# Fitting a minibinder to the charged surface of a uridine kinase

A surface rich in arginine and aspartate poses a chemical problem. Charged groups are already well served by water, so a binder that covers them must offer suitable partners in exchange. The site considered here, on a bacterial uridine kinase, mixes such groups with exposed backbone and a small nonpolar patch.

Target sequence: MDVVDEVAGRIPASRDGACLRVGVDGPDGSGKTFFAERLAGAVRALGRPVVRVSIDDFHNVREVRYRQGRTSPRGFWEDSYNYERFRADVLEPFGPGGSRRYRTAAHDLATDEVLYPDRQEAAPGTVLIVDGLFLHRDEIGQVWDLSVFLDVPFRETARRMAERDGTEPDPDHPSMRRYVEAQRRYFATCSPQRRADILIDNADFGAPRIVGG

The starting minibinder has 71 residues: SDLLKKKPDLEFKKENYIFFYYKEEKTLGAFNLKTGYISFLKLQNKYSPEKMKKILEDDDKMEDLIDKIFN

Modelled complex:
């Protein structure tokens, strides 16, 4: 059985038209977006409506994101995302008693502009699938009806990034510090591998394996 | 995928990258000349090719886009 199909089957059934919130978490280079798109396809194939959101469409503007320095791991952890807008535009509408009136973005990365797109309305019983960094942090809360963490060793993610964009392949090299140290802080404070409902070994994007949950 | 067979609305070379912009698909691709890797990013909006070029000419905005194209 394909792992993506198994995960899709584990998403709870809707009761009384309630939407479901699914989180796909993992470090940069872990294949979060690819996995989330495949999952959306599998869920739709089961006849369930899906709304896809990436937390990357909810960045803070550059002035805020880089306030603590361009390479700061602490800044990356604290300042990257607009959680107020993510909560109001995405999490609450799809949550218990939610309006199902949502927005998929708060920020345009190409222009660095704050966005207020028109709200869309989701069908009752829609499965929201979010991919992004840090989805199990305390500030988001216990909002996921099902969550996945894509477990890829930092050496492998650093190597993939170096192969694609010429960065240093050693995860402990200073040029990688921003990404790796922020992820180490996340692991130390939130234990996302333990908090996620399903732990997936995604070292090979073509052959994911459930290894926990 | 099939986008590589289409003529882009903008092809723009800067530093180690060749960018390919497809307005109707809201897609920006980049080829990394140093590594040979190519990847694509879905954008929030349709921009004119002229606006996309100005965005890519801004080093800070280009760097943010590169990070997401290849991340």
């Amino acid at each position: 059985m394909d792992v993506v199909d198994e995960v899709a089957g584990r998403i709870p059934a809707s009761r009384d038209g309630a939407c479901l919130r699914v989180g796909v978490d993992g470090p940069d280079g872990s294949g979060k977006t690819f996995f989330a798109e495949r999952l959306a396809g599998a869920v739709r194939a089961l006849g369930r409506p899906v709304v896809r959101v990436s937390i990357d469409d909810f960045h803070n503007v550059r002035e805020v994101r880089y306030r603590q320095g361009r390479t700061s791991p602490r800044g990356f952890w604290e300042d990257s995302y607009n959680y107020e807008r993510f909560r109001a535009d995405v999490l609450e509408p799809f949550g218990p008693g939610g309006s199902r009136r949502y927005r998929t973005a708060a920020h345009d990365l190409a222009t660095d502009e704050v966005l207020y797109p028109d709200r869309q309305e989701a069908a009752p019983g829609t499965v929201l699938i979010v991919d992004g960094l840090f989805l199990h942090r305390d500030e988001i809360g216990q909002v996921w009806d099902l969550s996945v963490f894509l477990d890829v060793p930092f050496r492998e993610t650093a190597r993939r990034m170096a192969e694609r964009d010429g960065t240093e392949p050693d995860p402990d090299h200073p040029s990688m510090r921003r990404y790796v140290e922020a992820q180490r802080r996340y692991f130390a404070t939130c234990s996302p591998q333990r908090r996620a409902d399903i732990l997936i070994d995604n070292a090979d994007f073509g052959a994911p394996r459930i290894v926990g949950g | 995928s099939d986008l590589l067979k289409k003529k882009p609305d903008l092809e723009f070379k800067k530093e180690n990258y060749i960018f390919f912009y497809y307005k109707e698909e809201k897609t920006l691709g980049a080829f990394n000349l140093k590594t040979g890797y190519i990847s694509f990013l879905k954008l929030q909006n349709k921009y004119s090719p002229e606006k996309m070029k100005k965005i890519l000419e801004d080093d800070d905005k280009m760097e943010d886009l590169i990070d997401k194209i290849f991340n």

All structures and binding outcomes described here come from computation rather than measurement. Each design makes one substitution in the binder and is compared with the running best, initially the starting sequence.

## The binder's second helix and the loop after its fourth strand

The first design carries D64M, in the binder's second helix, and predicted binding is weaker. The original aspartate forms salt bridges with target R62 and R65, hydrogen-bonds to target Y66 and rests against target L109. Methionine has no charge to offer the arginines, a likely cause of the loss, although the variant cannot be placed reliably on the target. D64 stays.

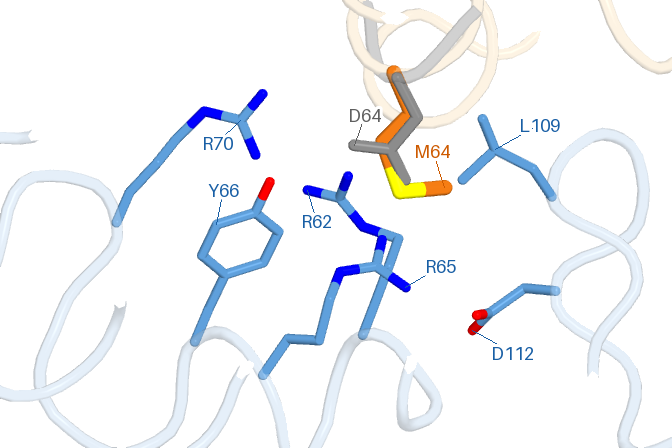
D64M laid onto the earlier design's pose, with the old side chain in gray, the new one in orange and target residues, including R62, R65 and Y66, in blue. Dashes in these pictures mark polar contacts in a single prediction; the text counts only contacts that most of the models share.

N45Q lengthens a loop side chain by one methylene group, and the modelled interaction gets stronger. Both amides hydrogen-bond to target D108. Next door, binder Q44 gains contact with that aspartate, while binder N32 and T35 lose hydrogen bonds to the backbone of target R164 and E163, respectively. The extra reach may let the loop settle more comfortably around target D108. This design becomes the running best.

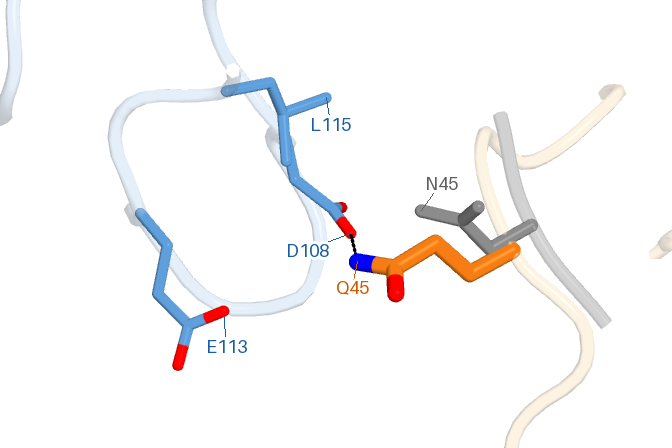
N45Q with target D108, E113 and L115.

D64E makes the same small extension in the second helix and is predicted to be strongly deleterious. No dependable bound structure emerges. Glutamate keeps the charge that pairs with target R62 and R65, so this result and the methionine result together suggest that the position needs both the charge and the short reach of aspartate. The substitution is dropped.

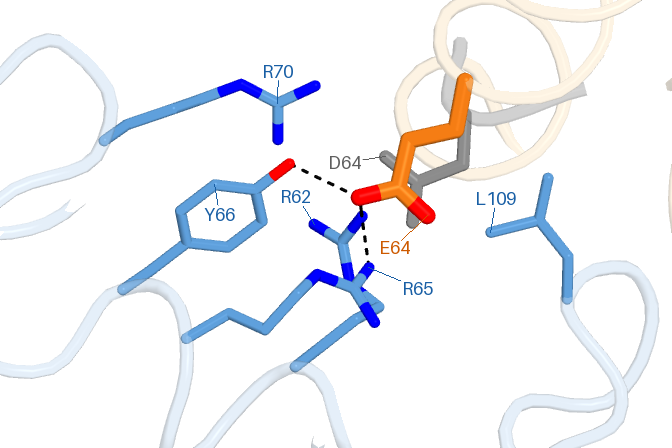
D64E with target R62, R65, Y66, R70 and L109.

With K61L, a turn earlier in that helix, the binder is less likely to bind, by the model. Lysine lies against target T111. Leucine keeps that contact and adds target A110, and binder D67 gains a salt bridge to target R178. These gains do not explain the decline, a reminder that added contacts need not improve a design. K61 is retained.

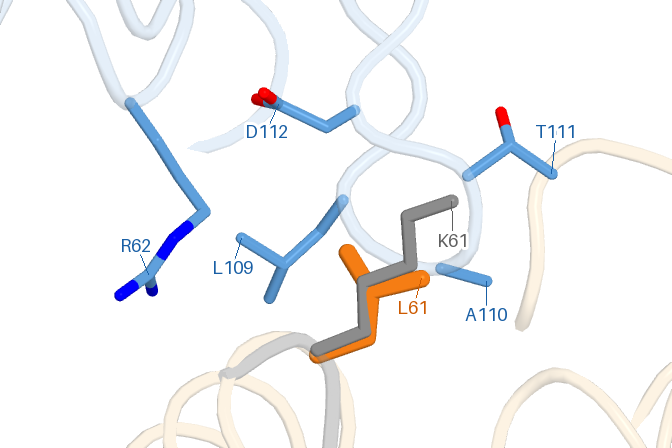
K61L with target residues including A110, T111 and D112.

S39D, on the fourth strand, makes predicted binding much weaker. Serine has no persistent contact with the target, and the variant's placement is uncertain. The new charge may be poorly accommodated, but no contact establishes a cause. Serine stays.

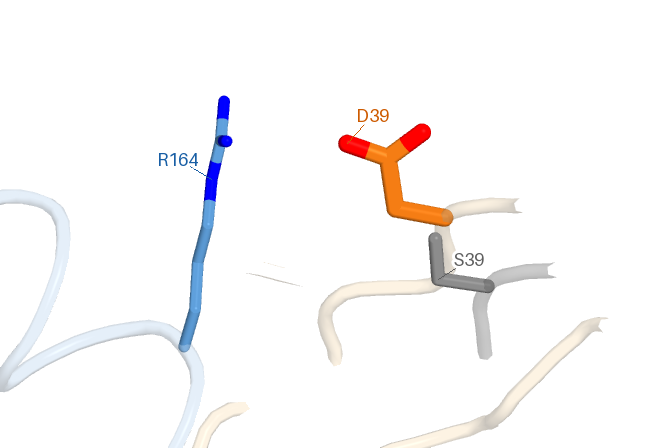
S39D with target R164.

Q44P, in the following loop, is predicted to be damaging. Proline still lies against target D108 and L115 but cannot make glutamine's hydrogen bond to target D57. Elsewhere, binder N32 and T35 regain their bonds to the target backbone and binder Q45 meets target L115, while binder L65 loses target L109. The missing amide or proline's rigidity may outweigh the gains, and Q44 remains.

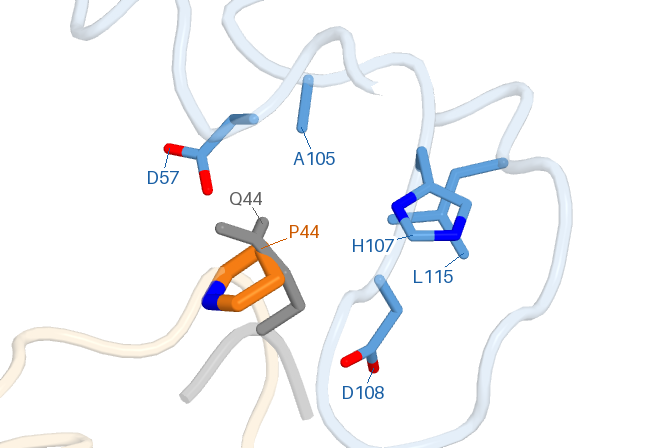
Q44P with target residues including D57, D108 and L115.

The next design introduces Y47H into the same loop, and the modelled interaction gets far weaker. Tyrosine hydrogen-bonds to target D108 and lies across target D108, A110 and T111, whereas histidine only grazes them. The smaller ring probably lacks the reach for either job, so tyrosine is kept.

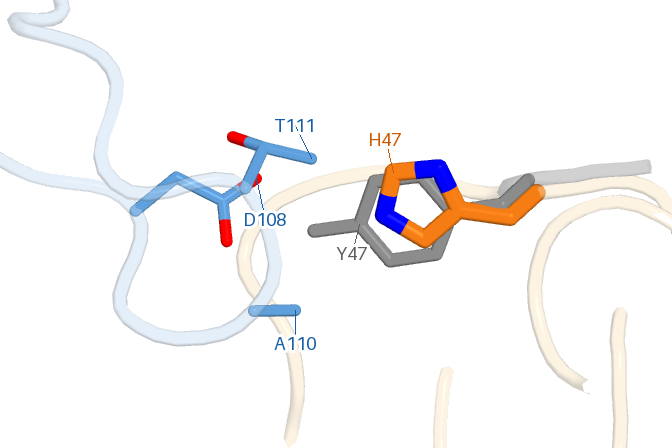
Y47H with target D108, A110 and T111.

## Around target R164 and the nonpolar patch

N71S, at the binder's C-terminus, is predicted to be neutral. Asparagine hydrogen-bonds to target D28, while serine merely brushes target G29 and R164. Binder K68 also gains contact with target H59. A hydrogen bond at a chain end may be worth little, since termini are often mobile and well hydrated. The running best keeps N71.

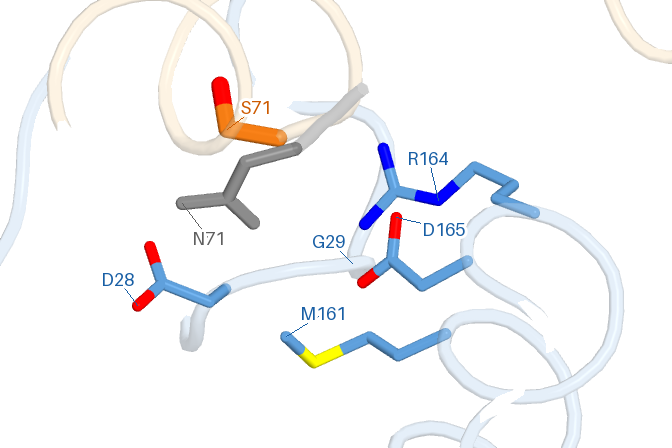
N71S with target residues including D28, G29 and R164.

K34E reverses a charge in the loop between the third and fourth strands, and predicted binding is much weaker. Neither side chain holds a lasting contact with the target, so the contacts offer no explanation. Longer-range electrostatics or the loop's own structure could be involved. The lysine stays.

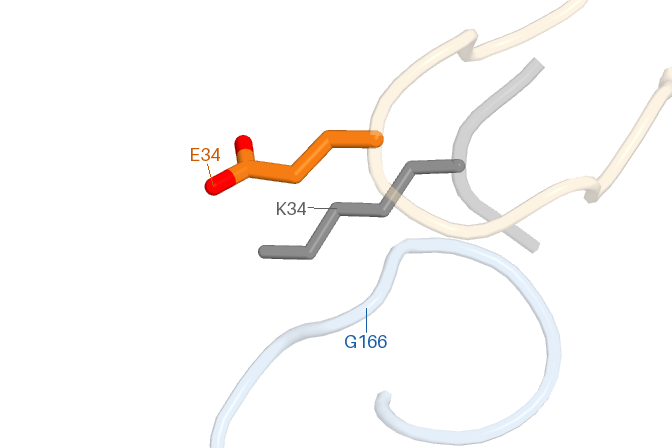
K34E with target G166.

On the third strand, N32R is predicted to be highly damaging. Asparagine sits at the edge of contact with target R164 and D165, and the arginine variant has no reliable placement. A long cation might pair with the target's aspartate, but it could also crowd the site and repel the target's arginine. The design is set aside.

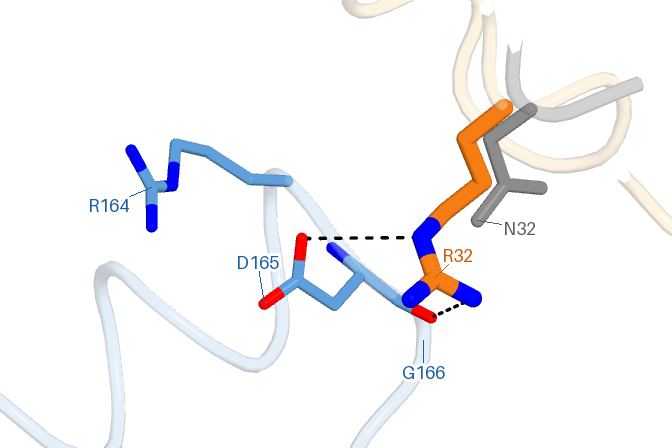
N32R with target R164, D165 and G166.

L65W, back in the second helix, leaves the binder far less likely to bind, by the model. Leucine nestles against the nonpolar patch of target L109 and A110. With tryptophan, the model finds no convincing arrangement, plausibly because the rigid double ring is too large for this space. L65 is retained.

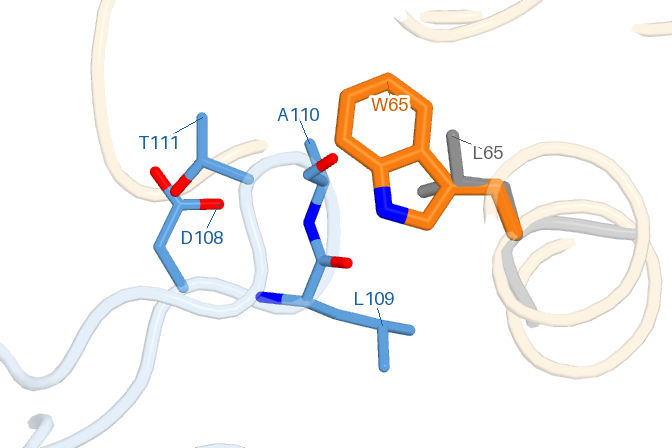
L65W laid onto the earlier design's pose, with target D108, L109, A110 and T111.

K34G removes the loop lysine's side chain altogether, and the modelled interaction gets much weaker. There is no stable target contact to lose, yet the complex becomes uncertain. Since glutamate and glycine both fare badly, lysine may support the loop's shape or the local charge balance. It stays again.

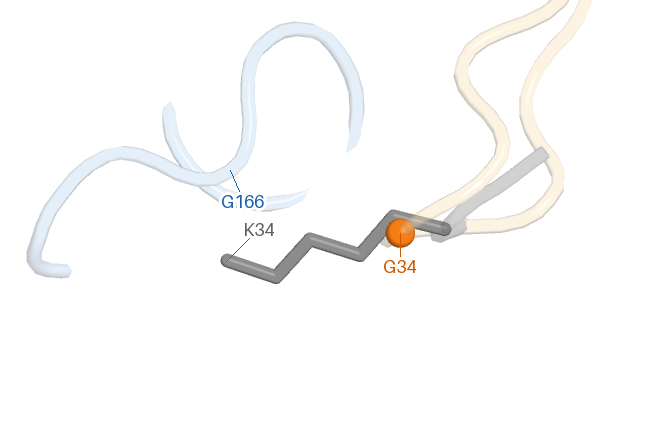
K34G with target G166.

Y37F, on the fourth strand, is predicted to be tolerated, with essentially no change. Tyrosine contacts target E163 and R164, and phenylalanine keeps the arginine contact. The hydroxyl therefore seems dispensable here. The running best continues with Y37.

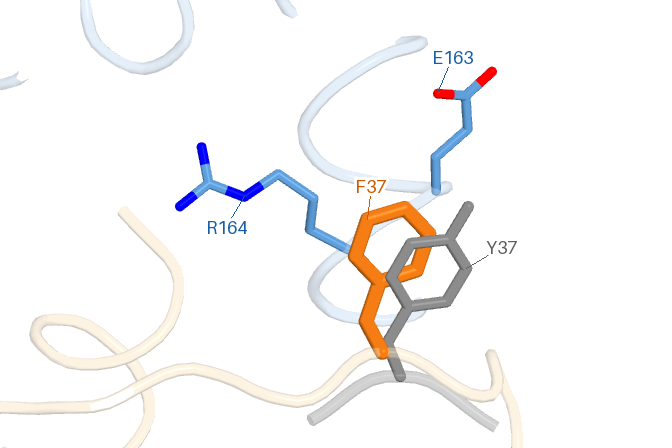
Y37F with target E163 and R164.

## The target's aspartates at 165, 56 and 57

With N16K, in the loop before the second strand, predicted binding is stronger. Asparagine has no regular partner on the target, but lysine hydrogen-bonds to the backbone of target D165. Binder Y17 and N32 also gain hydrogen bonds to that residue, and binder T35 comes to rest against it. The long, positive side chain appears to help gather this part of the binder around the aspartate. N16K joins N45Q in the running best.

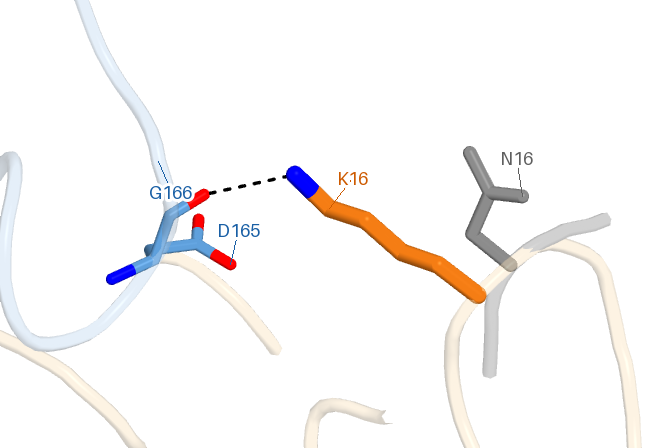
N16K with target D165 and G166.

The loop substitution T35N is predicted to be severely deleterious. Threonine fits against target E163, R164 and D165 and hydrogen-bonds to the R164 backbone. Asparagine instead bonds to the backbone of target E163. Binder N32 switches from target D165 to the R164 backbone, binder Y17 loses its bond to target D165, and binder Y47 loses packing against target D108. Binder D67 also approaches the like charge of target D165. Threonine's compact, branched shape probably holds the wider network in register, and it is kept.

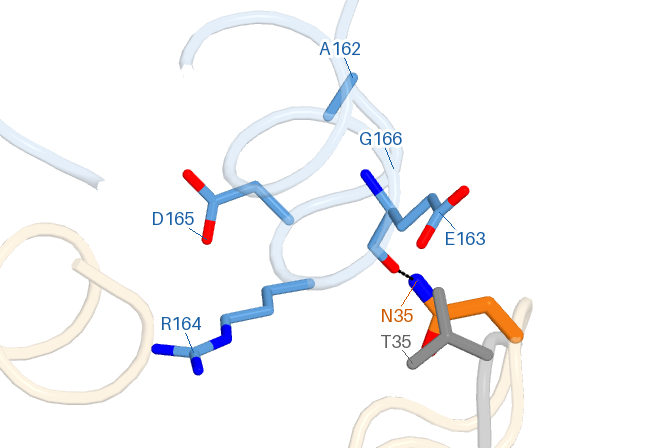
T35N with target residues A162 through G166.

K68S, in the second helix, leaves predicted binding about the same. Lysine forms a salt bridge with target D56 and lies along target L109, whereas serine only skims the leucine. The salt bridge may do little more than repay the cost of dehydrating and immobilizing the lysine. Serine is not adopted.

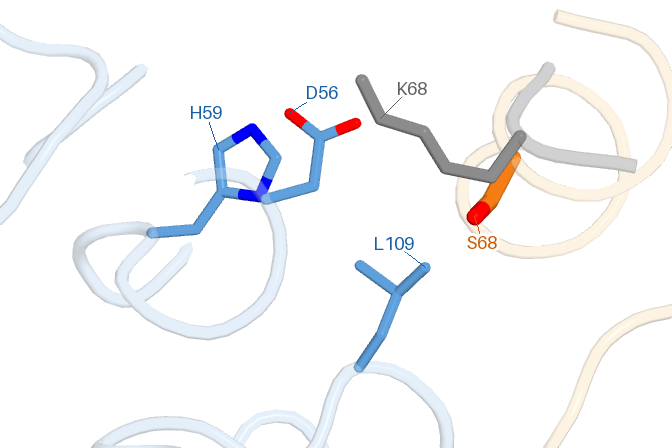
K68S with target D56, H59 and L109.

At the same position, K68R is predicted to be advantageous. Arginine preserves lysine's contacts and adds a salt bridge to target D57, along with hydrogen bonds to target H59 and the backbone of target D56. Its broad guanidinium group can serve several partners at once, which may explain a gain where lysine does no better than serine. R68 is carried forward.

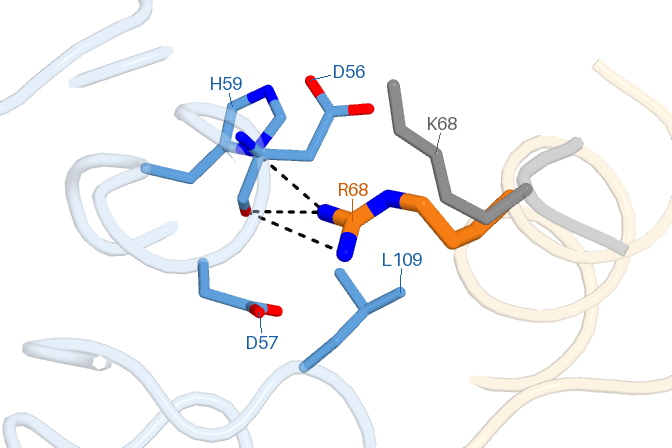
K68R with target D56, D57, H59 and L109.

## The interface as a whole

The overall best design combines N16K, N45Q and K68R. Its interface is modelled with confidence, and its predicted binding is far stronger than that of the starting design.

Final sequence: SDLLKKKPDLEFKKEKYIFFYYKEEKTLGAFNLKTGYISFLKLQQKYSPEKMKKILEDDDKMEDLIDRIFN

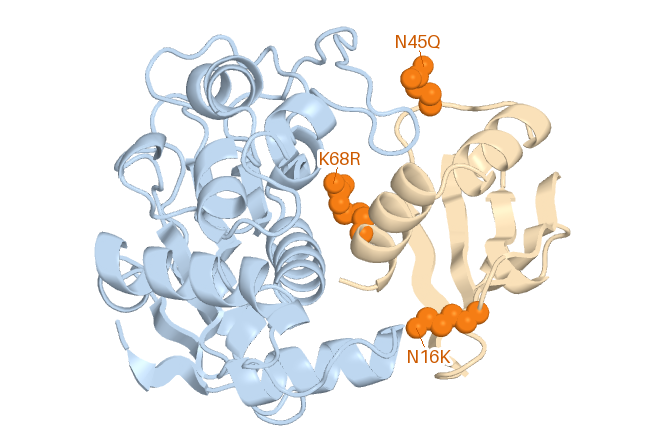
The final complex, with the target in pale blue, the binder in pale orange and the side chains of N16K, N45Q and K68R as orange spheres.

Along the binder's second helix, the predictions favor charges matched in shape as well as sign: a short aspartate at 64 facing target R62 and R65, and an arginine at 68 spanning target D56 and D57. Between them, a moderately sized leucine at 65 suits target L109 and A110. Around target D108, they favor hydrogen-bonding side chains with enough reach, namely binder Q44, Q45 and Y47. Around target R164 and D165, they favor a lysine at binder position 16, the polar groups of binder Y17 and N32, and a compact threonine at 35. Either tyrosine or phenylalanine serves at binder position 37, and the terminal residue tolerates serine.

The predictions disfavor bulky replacements at binder positions 32 and 65, acidic ones at 34 and 39, proline at 44 and leucine at 61. They also argue against treating glutamate as interchangeable with aspartate at 64, or treating binder K34 as expendable simply because it has no lasting partner on the target.